# A nanobody against NADH dehydrogenase assembly factor 3

The starting design is a 121-residue nanobody that rests CDR2 against its target's strands, while CDR3, CDR1 and part of the framework meet a helical surface. The target is NADH dehydrogenase [ubiquinone] 1 alpha subcomplex assembly factor 3 from Rhodobacterales.

Target sequence: MEINEVSFNGQPPVDSYGPGFFRVSNIIHKGALFLTLKGSIDWTGLDDLAAIIENKDDYDVVFIGMGKEISPLPKAISNRLEKAGVPFEVMNSPSACRTYNVLLSEERRVGLAVLPI

Starting nanobody: DVQLQESGGGSVQAGGSLTLSCTASGLTSNNYRLGWYRQAPGKERELIATIFGRGTKLYKDSVQGRFIITRDNTGDNTKSTVTLQMNRLKPEDTAVYYCNTLDMLYNTFTWGQGTRVTVSS

Here is the predicted structure of the unmutated complex.
């Protein structure tokens, strides 16, 4: 399989997305997706903050995608992430995927935690 | 439409300091990444410092510890001023510096006109 220049140290970009799925390295991921330099991590969504917190040393920022529409993180979730020292930014899931790909292509250590659209 | 006004470039000897400023106006959301790119002669434009909507800052390794990015917003968030304090400048920092915004909702880039920085040895 040919490796794109968008890949950085083996960390894959998001290839595409649609209702209920994300494509990464030509593999369809149904539901929520969490990507770091370790690759895809099993993640059920925002009910699993432990996965984001446990992997915080693998990124300098994680982009959190809230689904199809712009939606704020619930305050309890943002407070937990802040208390754990997790650097995060919040947007809709399409924007999170595209921003992740941009920063990855600029050789930044980034994570992606996206809910399906 | 986002508009950018840059200032603060010039010439300085190695070891000196300069401050670049950029005011972004016409912001349509409060989810922007603001940052500074630079392009040295014959080289690709590179992202050197950026600040996100929640205040997260990222620096390229070559400027980490020497450059400081800060942001000050107006009360209504339609304007944002981003400042790059450049300390302990080296001849390798000679480049045209571009202020940039990324509207993270629409992935729309807006670029400043570029500000020349020359560091002599």
């Amino acid at each position: 399989m040919e490796i794109n220049e968008v890949s950085f140290n083996g960390q894959p970009p998001v290839d595409s997305y649609g209702p209920g799925f994300f494509r990464v390295s030509n593999i369809i991921h149904k539901g929520a997706l969490f990507l770091t330099l370790k690759g895809s991590i099993d993640w059920t969504g925002l009910d699993d903050l432990a996965a984001i917190i446990e992997n915080k040393d693998d990124y300098d920022v994680v982009f959190i995608g809230m689904g199809k529409e712009i939606s704020p993180l619930p305050k309890a979730i943002s407070n937990r992430l802040e208390k754990a020292g997790v650097p995060f930014e919040v947007m809709n899931s399409p924007s999170a995927c595209r921003t992740y790909n941009v920063l990855l292509s600029e050789e930044r250590r980034v994570g992606l935690a996206v809910l399906p659209i | 439409d986002v508009q950018l006004q840059e200032s603060g470039g010039g010439s300085v000897q190695a070891g000196g300091s300069l401050t670049l400023s950029c005011t972004a106006s016409g912001l349509t959301s409060n989810n922007y990444r603001l940052g500074w790119y630079r392009q040295a002669p014959g080289k690709e434009r590179e992202l050197i410092a950026t600040i996100f909507g929640r205040g997260t800052k990222l620096y390229k390794d070559s400027v980490q510890g020497r450059f400081i990015i800060t942001r000050d917003n107006t009360g209504d968030n339609t304007k944002s001023t981003v400042t790059l304090q450049m300390n302990r400048l080296k001849p390798e920092d000679t480049a045209v510096y571009y202020c940039n915004t990324l509207d993270m909702l629409y992935n729309t880039f807006t670029w400043g006109q570029g500000t020349r920085v020359t560091v002599s040895s």

Numbering is sequential along each chain, without an antibody scheme. In CDR2, Phe52, Arg54, Thr56 and Leu58 cover the region around target Val61, Phe63 and Glu89. Binder Arg33, Tyr37 and Leu47 meet target Glu106, and CDR3 reaches target Ile70, Met91, Ser95, Arg98 and Thr99.

All structures and binding effects here are computed from a model's assessment of the interface, and none is measured. Each round makes one replacement in the parent sequence, the best nanobody so far.

## CDR2 against the strands

What does p.Leu58Glu do in CDR2? It is predicted to diminish binding sharply. Leucine lies against target Asp60 and Val61, whereas glutamate loses Val61 and sets a negative charge beside Asp60. Repulsion and poorer hydrophobic contact probably both contribute.

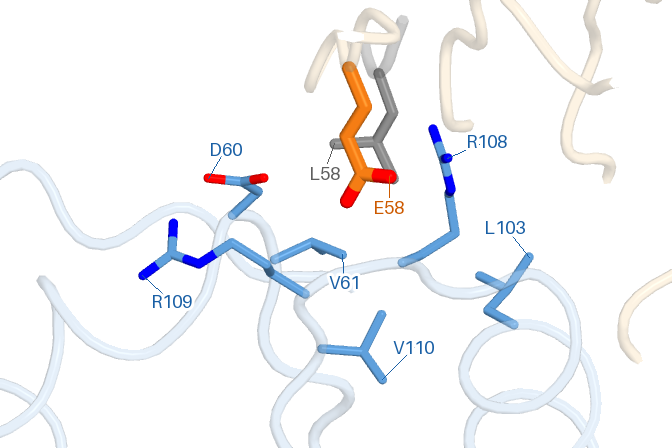
Binder p.Leu58Glu, with the old side chain gray, the new one orange, and target residues including Asp60, Val61 and Arg108 blue. These views use one predicted model apiece and draw its polar contacts as dashes; the text goes by what most predictions agree on, which may be fewer bonds.

How does p.Phe52Val fare? Predicted binding is greatly reduced. The ring touches target Phe63, Glu89 and Leu103, but valine seems too short to reach Leu103. Binder Arg33 and Tyr37 also lose their hold on target Glu106.

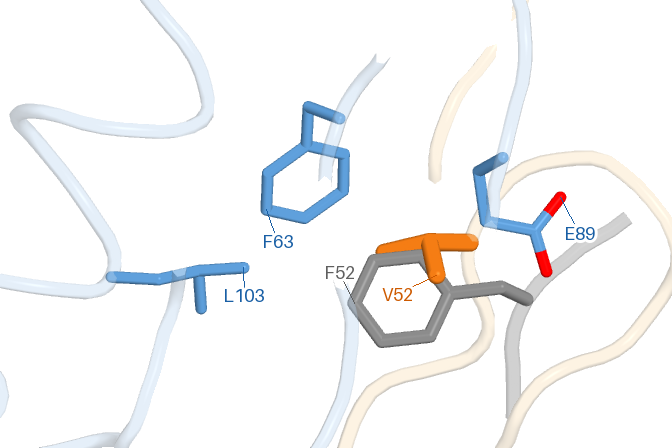
Binder p.Phe52Val beside target Phe63, Glu89 and Leu103.

What about a different ring, with p.Phe52His? This is computed to be highly unfavorable. No reliable bound arrangement emerges, so the new contacts are unknown. A polar imidazole may be poorly suited to hydrophobic target Phe63 and Leu103.

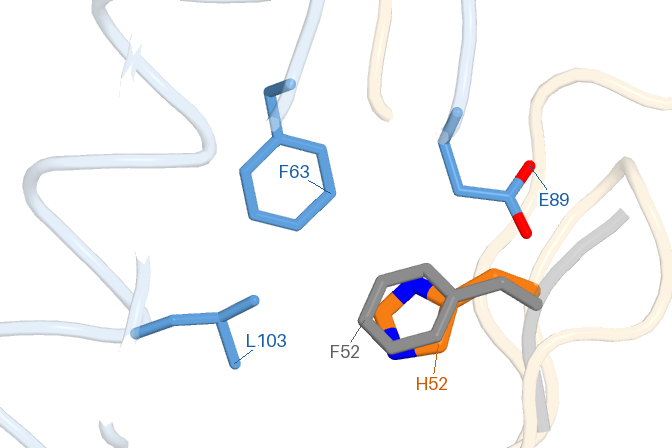
Binder p.Phe52His with target Phe63, Glu89 and Leu103.

What follows from p.Arg54Pro? Predicted binding is severely reduced. Arginine forms a salt bridge with target Glu82, and both touches and hydrogen-bonds to target Phe88 and Glu89. The variant cannot be placed with confidence, but proline lacks both the charge and a backbone NH, and may distort the loop.

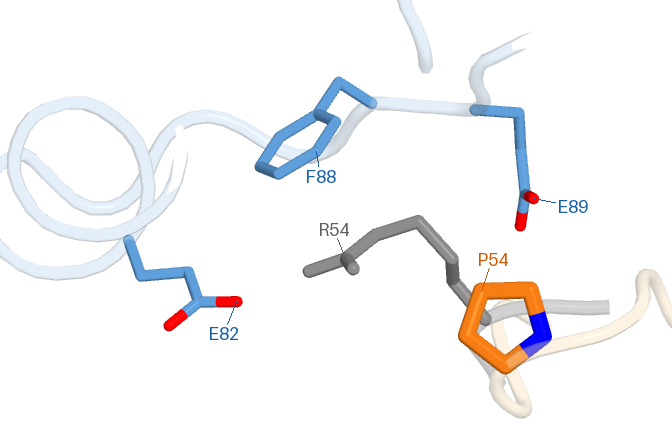
Binder p.Arg54Pro near target Glu82, Phe88 and Glu89.

How does the shorter side chain of p.Leu58Val compare? It is computed to be unfavorable. Valine keeps target Val61 and trades Asp60 for Arg108, while binder Arg33 loses its salt bridge and Met104 leaves target Thr99. Less bulk here may shift how the nanobody sits.

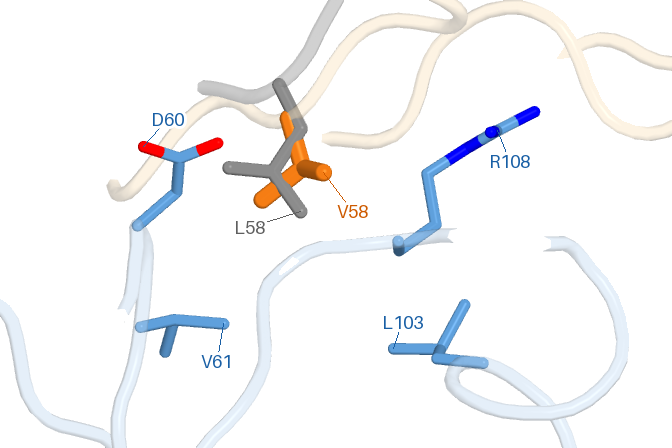
Binder p.Leu58Val among target Asp60, Val61, Leu103 and Arg108.

## The edge of CDR3

Does p.Phe109Trp make a difference? Predicted binding is essentially unchanged. The larger ring turns a glancing contact with target Val102 into proper packing, but binder Met104 loses target Thr99. These changes may cancel, or both may matter little. The parent sequence keeps Phe109.

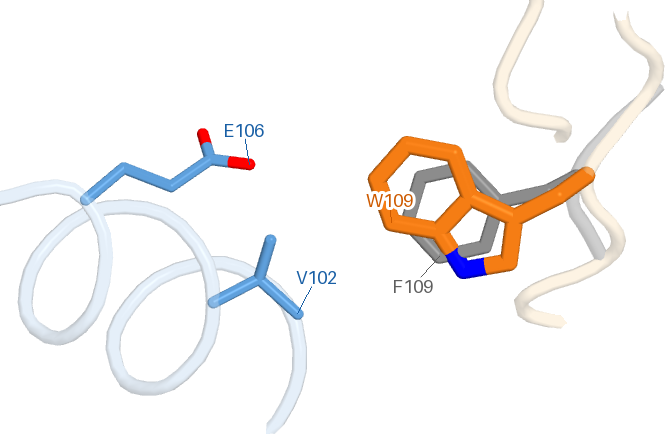
Binder p.Phe109Trp beside target Val102 and Glu106.

## Polar and hydrophobic contacts in CDR2

What is the effect of p.Arg54Asn? It is predicted to diminish binding greatly, and the modelled placement is uncertain. Short, neutral asparagine presumably cannot replace arginine's long reach and charge pairing with target Glu82.

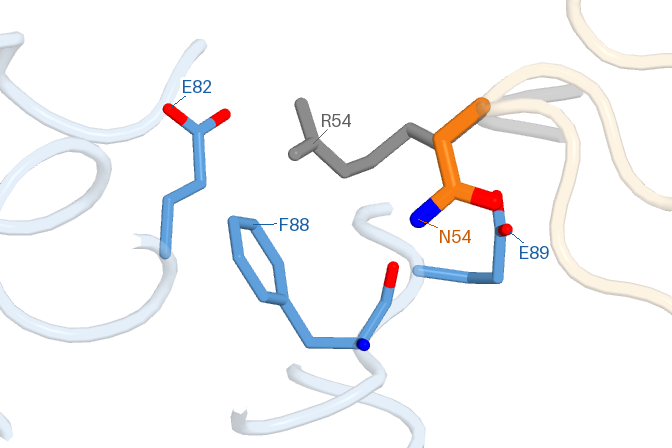
Binder p.Arg54Asn laid onto the parent's pose, with target Glu82, Phe88 and Glu89.

What happens when p.Thr56Lys adds a positive charge? The replacement is computed to be strongly unfavorable. Threonine touches target Val61 and hydrogen-bonds to Glu89. Lysine may be too long for this spot, although there is no dependable structure to confirm that.

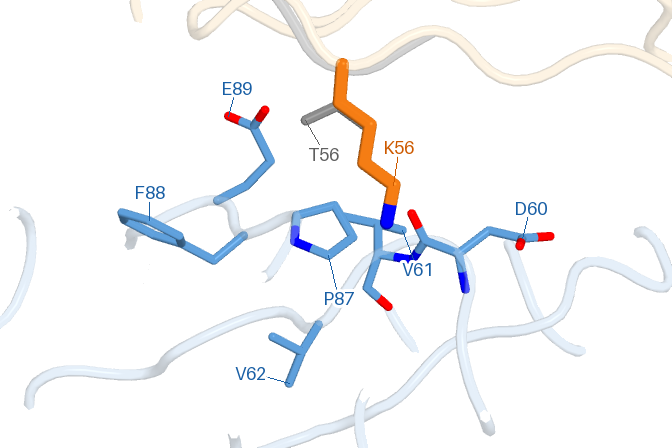
Binder p.Thr56Lys overlaid on the parent's pose, near target Val61, Pro87 and Glu89.

Where does an aromatic ring lead, with p.Leu58Phe? It is predicted to boost binding, and this variant becomes the parent sequence. Position 58 exchanges target Asp60 and Val61 for Arg108, which also gains a hydrogen bond from binder Thr50. Aromatic rings pair well with arginine, which may outweigh the apparent costs: binder Arg33 nears that same positive charge, Tyr37 packs less on target Glu106, and binder Thr56 leaves target Val61 and Glu89 for Pro87.

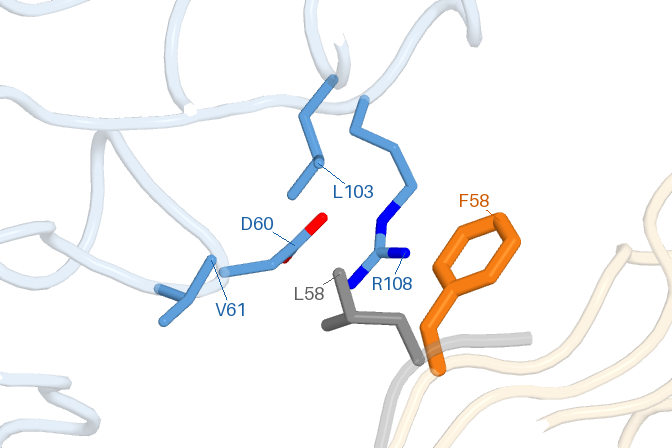
Binder p.Leu58Phe among target Asp60, Val61, Leu103 and Arg108.

With Phe58 in place, what does p.Phe52Leu do? Predicted binding is greatly improved, and Leu52 joins the parent sequence. Leucine touches the same target residues as the ring now does: Val61, Phe63, Glu89 and Leu103.

The differences lie nearby. The backbone of binder Gly53 hydrogen-bonds to target Glu89, and binder Phe58 gains target Asp60 and Val61. Binder Arg33 escapes target Arg108, although binder Tyr37 and Thr50 lose hydrogen bonds. Leucine plausibly lets the loop settle closer while keeping the reach that valine lacks.

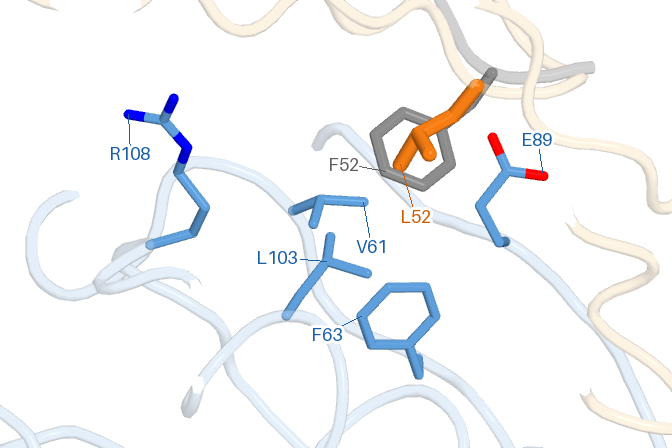
Binder p.Phe52Leu against target Val61, Phe63, Glu89 and Leu103.

How does the loop respond to p.Thr56Asn? Predicted binding is reduced. Threonine now only grazes the target, whereas asparagine touches target Val61 and Pro87 and hydrogen-bonds to Glu89 and the Phe88 backbone. However, binder Gly53 loses its hydrogen bond, and Leu52 and Phe58 leave target Leu103. The local gains seem to come at the neighbors' expense.

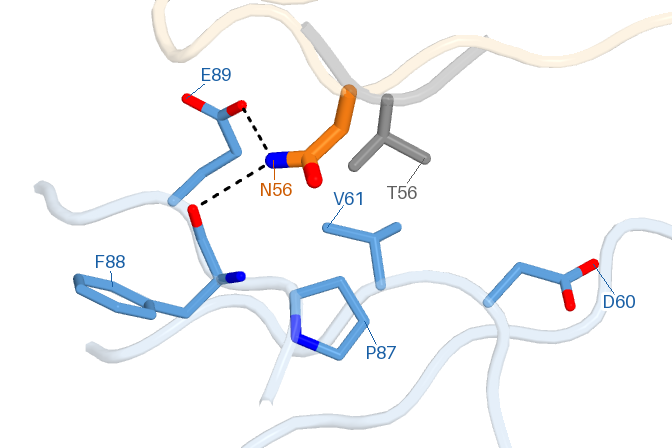
Binder p.Thr56Asn near target Val61, Pro87, Phe88 and Glu89.

## CDR3 along the helical surface

What comes of p.Asn107Glu? It is computed to be about neutral and is not kept. Glutamate retains asparagine's contact with target Arg98 and adds Val102. No salt bridge to Arg98 appears, perhaps explaining why the charge brings no benefit.

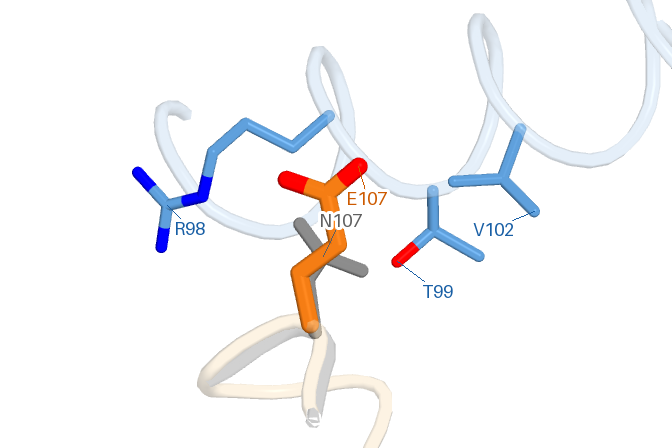
Binder p.Asn107Glu beside target Arg98, Thr99 and Val102.

And what of p.Leu105Asp? This round leaves predicted binding about the same, so Leu105 stays. Aspartate still touches target Ile70 and keeps the backbone hydrogen bond to Ser95, though the one to Arg98 goes. Binder Met104 gains target Glu89. A hydrophobic side chain appears dispensable at 105.

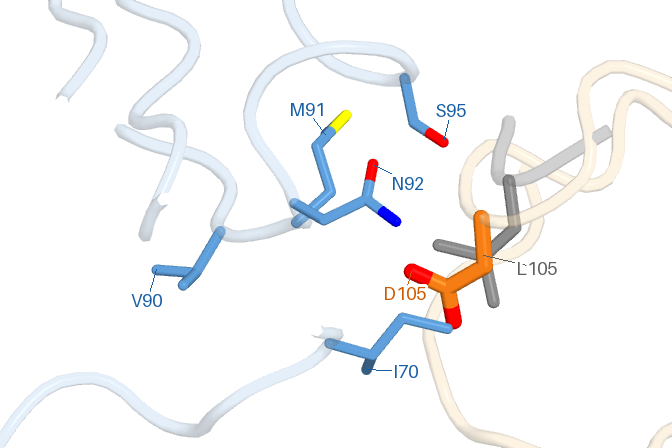
Binder p.Leu105Asp near target Ile70, Met91 and Ser95.

## CDR2 from target Glu82 to Arg108

How does p.Arg54His compare with the parent sequence? It is predicted to diminish binding steeply. Histidine keeps packing and hydrogen bonds with target Phe88 and Glu89 and adds Val61, but loses the Glu82 salt bridge. Binder Leu52 also leaves target Phe63 and Leu103, and binder Phe58 leaves Leu103. Lost charge pairing may combine with a shifted loop.

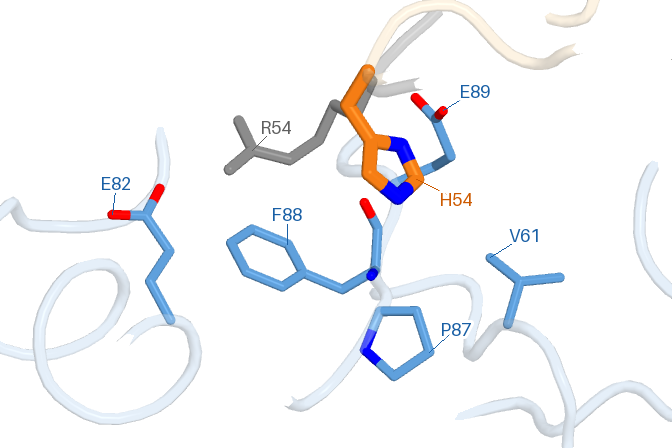
Binder p.Arg54His with target Val61, Glu82, Phe88 and Glu89.

What does p.Thr56Arg bring? It is computed to be very unfavorable. Where threonine makes little contact, arginine touches target Pro87 and hydrogen-bonds to the Asp60 backbone. Binder Leu52 and Phe58 lose the same packing as in the previous round, suggesting that bulk at 56 displaces the loop.

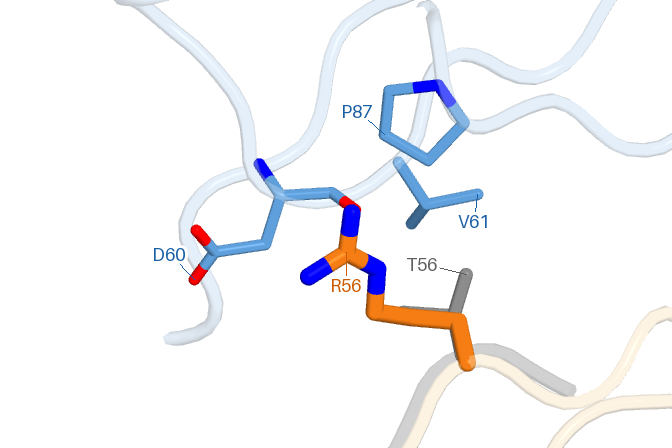
Binder p.Thr56Arg beside target Asp60, Val61 and Pro87.

What is the result of p.Arg54Phe? Predicted binding is reduced, though less than with histidine. The ring preserves packing on target Phe88 and Glu89, and the backbone hydrogen bond to Glu89 survives. Losing the Glu82 salt bridge and the hydrogen bond to the Phe88 backbone is the likely cost.

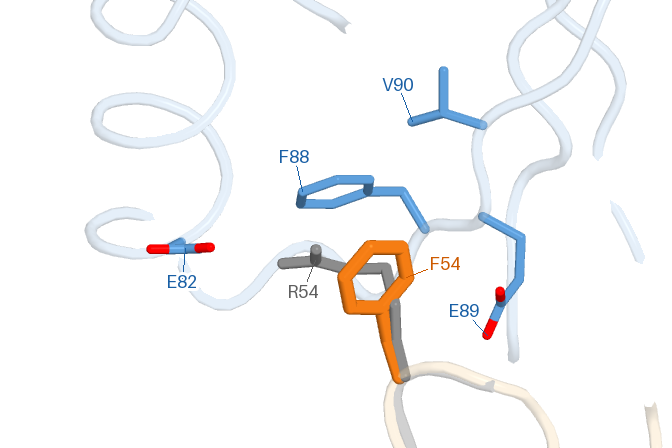
Binder p.Arg54Phe near target Glu82, Phe88 and Glu89.

Does the larger ring of p.Phe58Trp change matters? Predicted binding is roughly unchanged, and Phe58 remains. Tryptophan keeps target Arg108 but gives up Asp60, Val61 and Leu103. Binder Thr50 regains its hydrogen bond to target Arg108, and binder Arg33 again approaches that charge. Binder Leu52 loses target Phe63 and Leu103 here too, so those losses alone cannot explain the earlier setbacks.

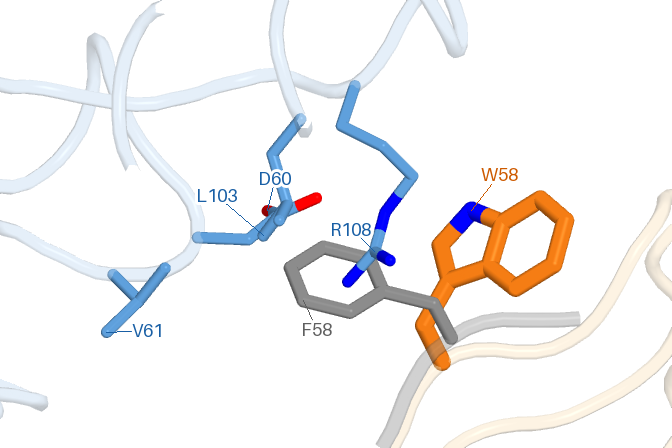
Binder p.Phe58Trp among target Asp60, Val61, Leu103 and Arg108.

## The whole interface

The best design carries p.Leu58Phe and p.Phe52Leu. Its predicted binding is greatly improved over the start, and its interface is modelled with confidence.

Final nanobody: DVQLQESGGGSVQAGGSLTLSCTASGLTSNNYRLGWYRQAPGKERELIATILGRGTKFYKDSVQGRFIITRDNTGDNTKSTVTLQMNRLKPEDTAVYYCNTLDMLYNTFTWGQGTRVTVSS

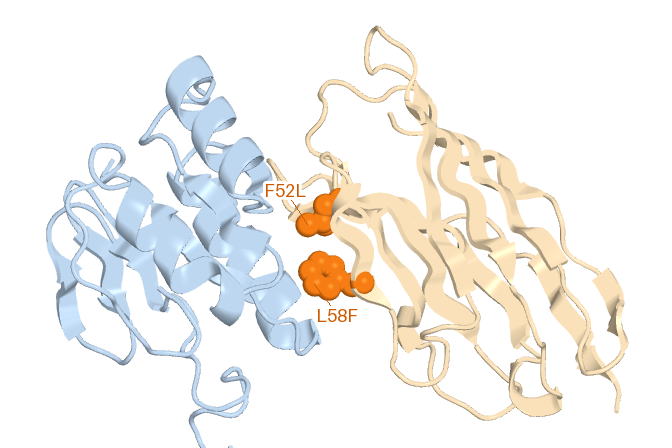
The final complex, with the target pale blue, the binder pale orange, and binder Leu52 and Phe58 as orange spheres.

The predictions favor an interface carried by CDR2. At binder position 52 they prefer leucine, at least alongside Phe58, to cover target Val61, Phe63 and Leu103. Position 54 calls for arginine to pair with target Glu82, position 56 for compact threonine, and position 58 for an aromatic ring against target Arg108. Binder Arg33 and Met104 provide further contacts but are untested, while CDR3 positions 105, 107 and 109 tolerate the replacements tried without gain.

The predictions argue against valine or histidine at 52, giving up arginine at 54, larger side chains at 56, and a short or acidic residue at 58. They also suggest judging a replacement by the fit of the whole loop, since extra contacts at one position can accompany weaker predicted binding.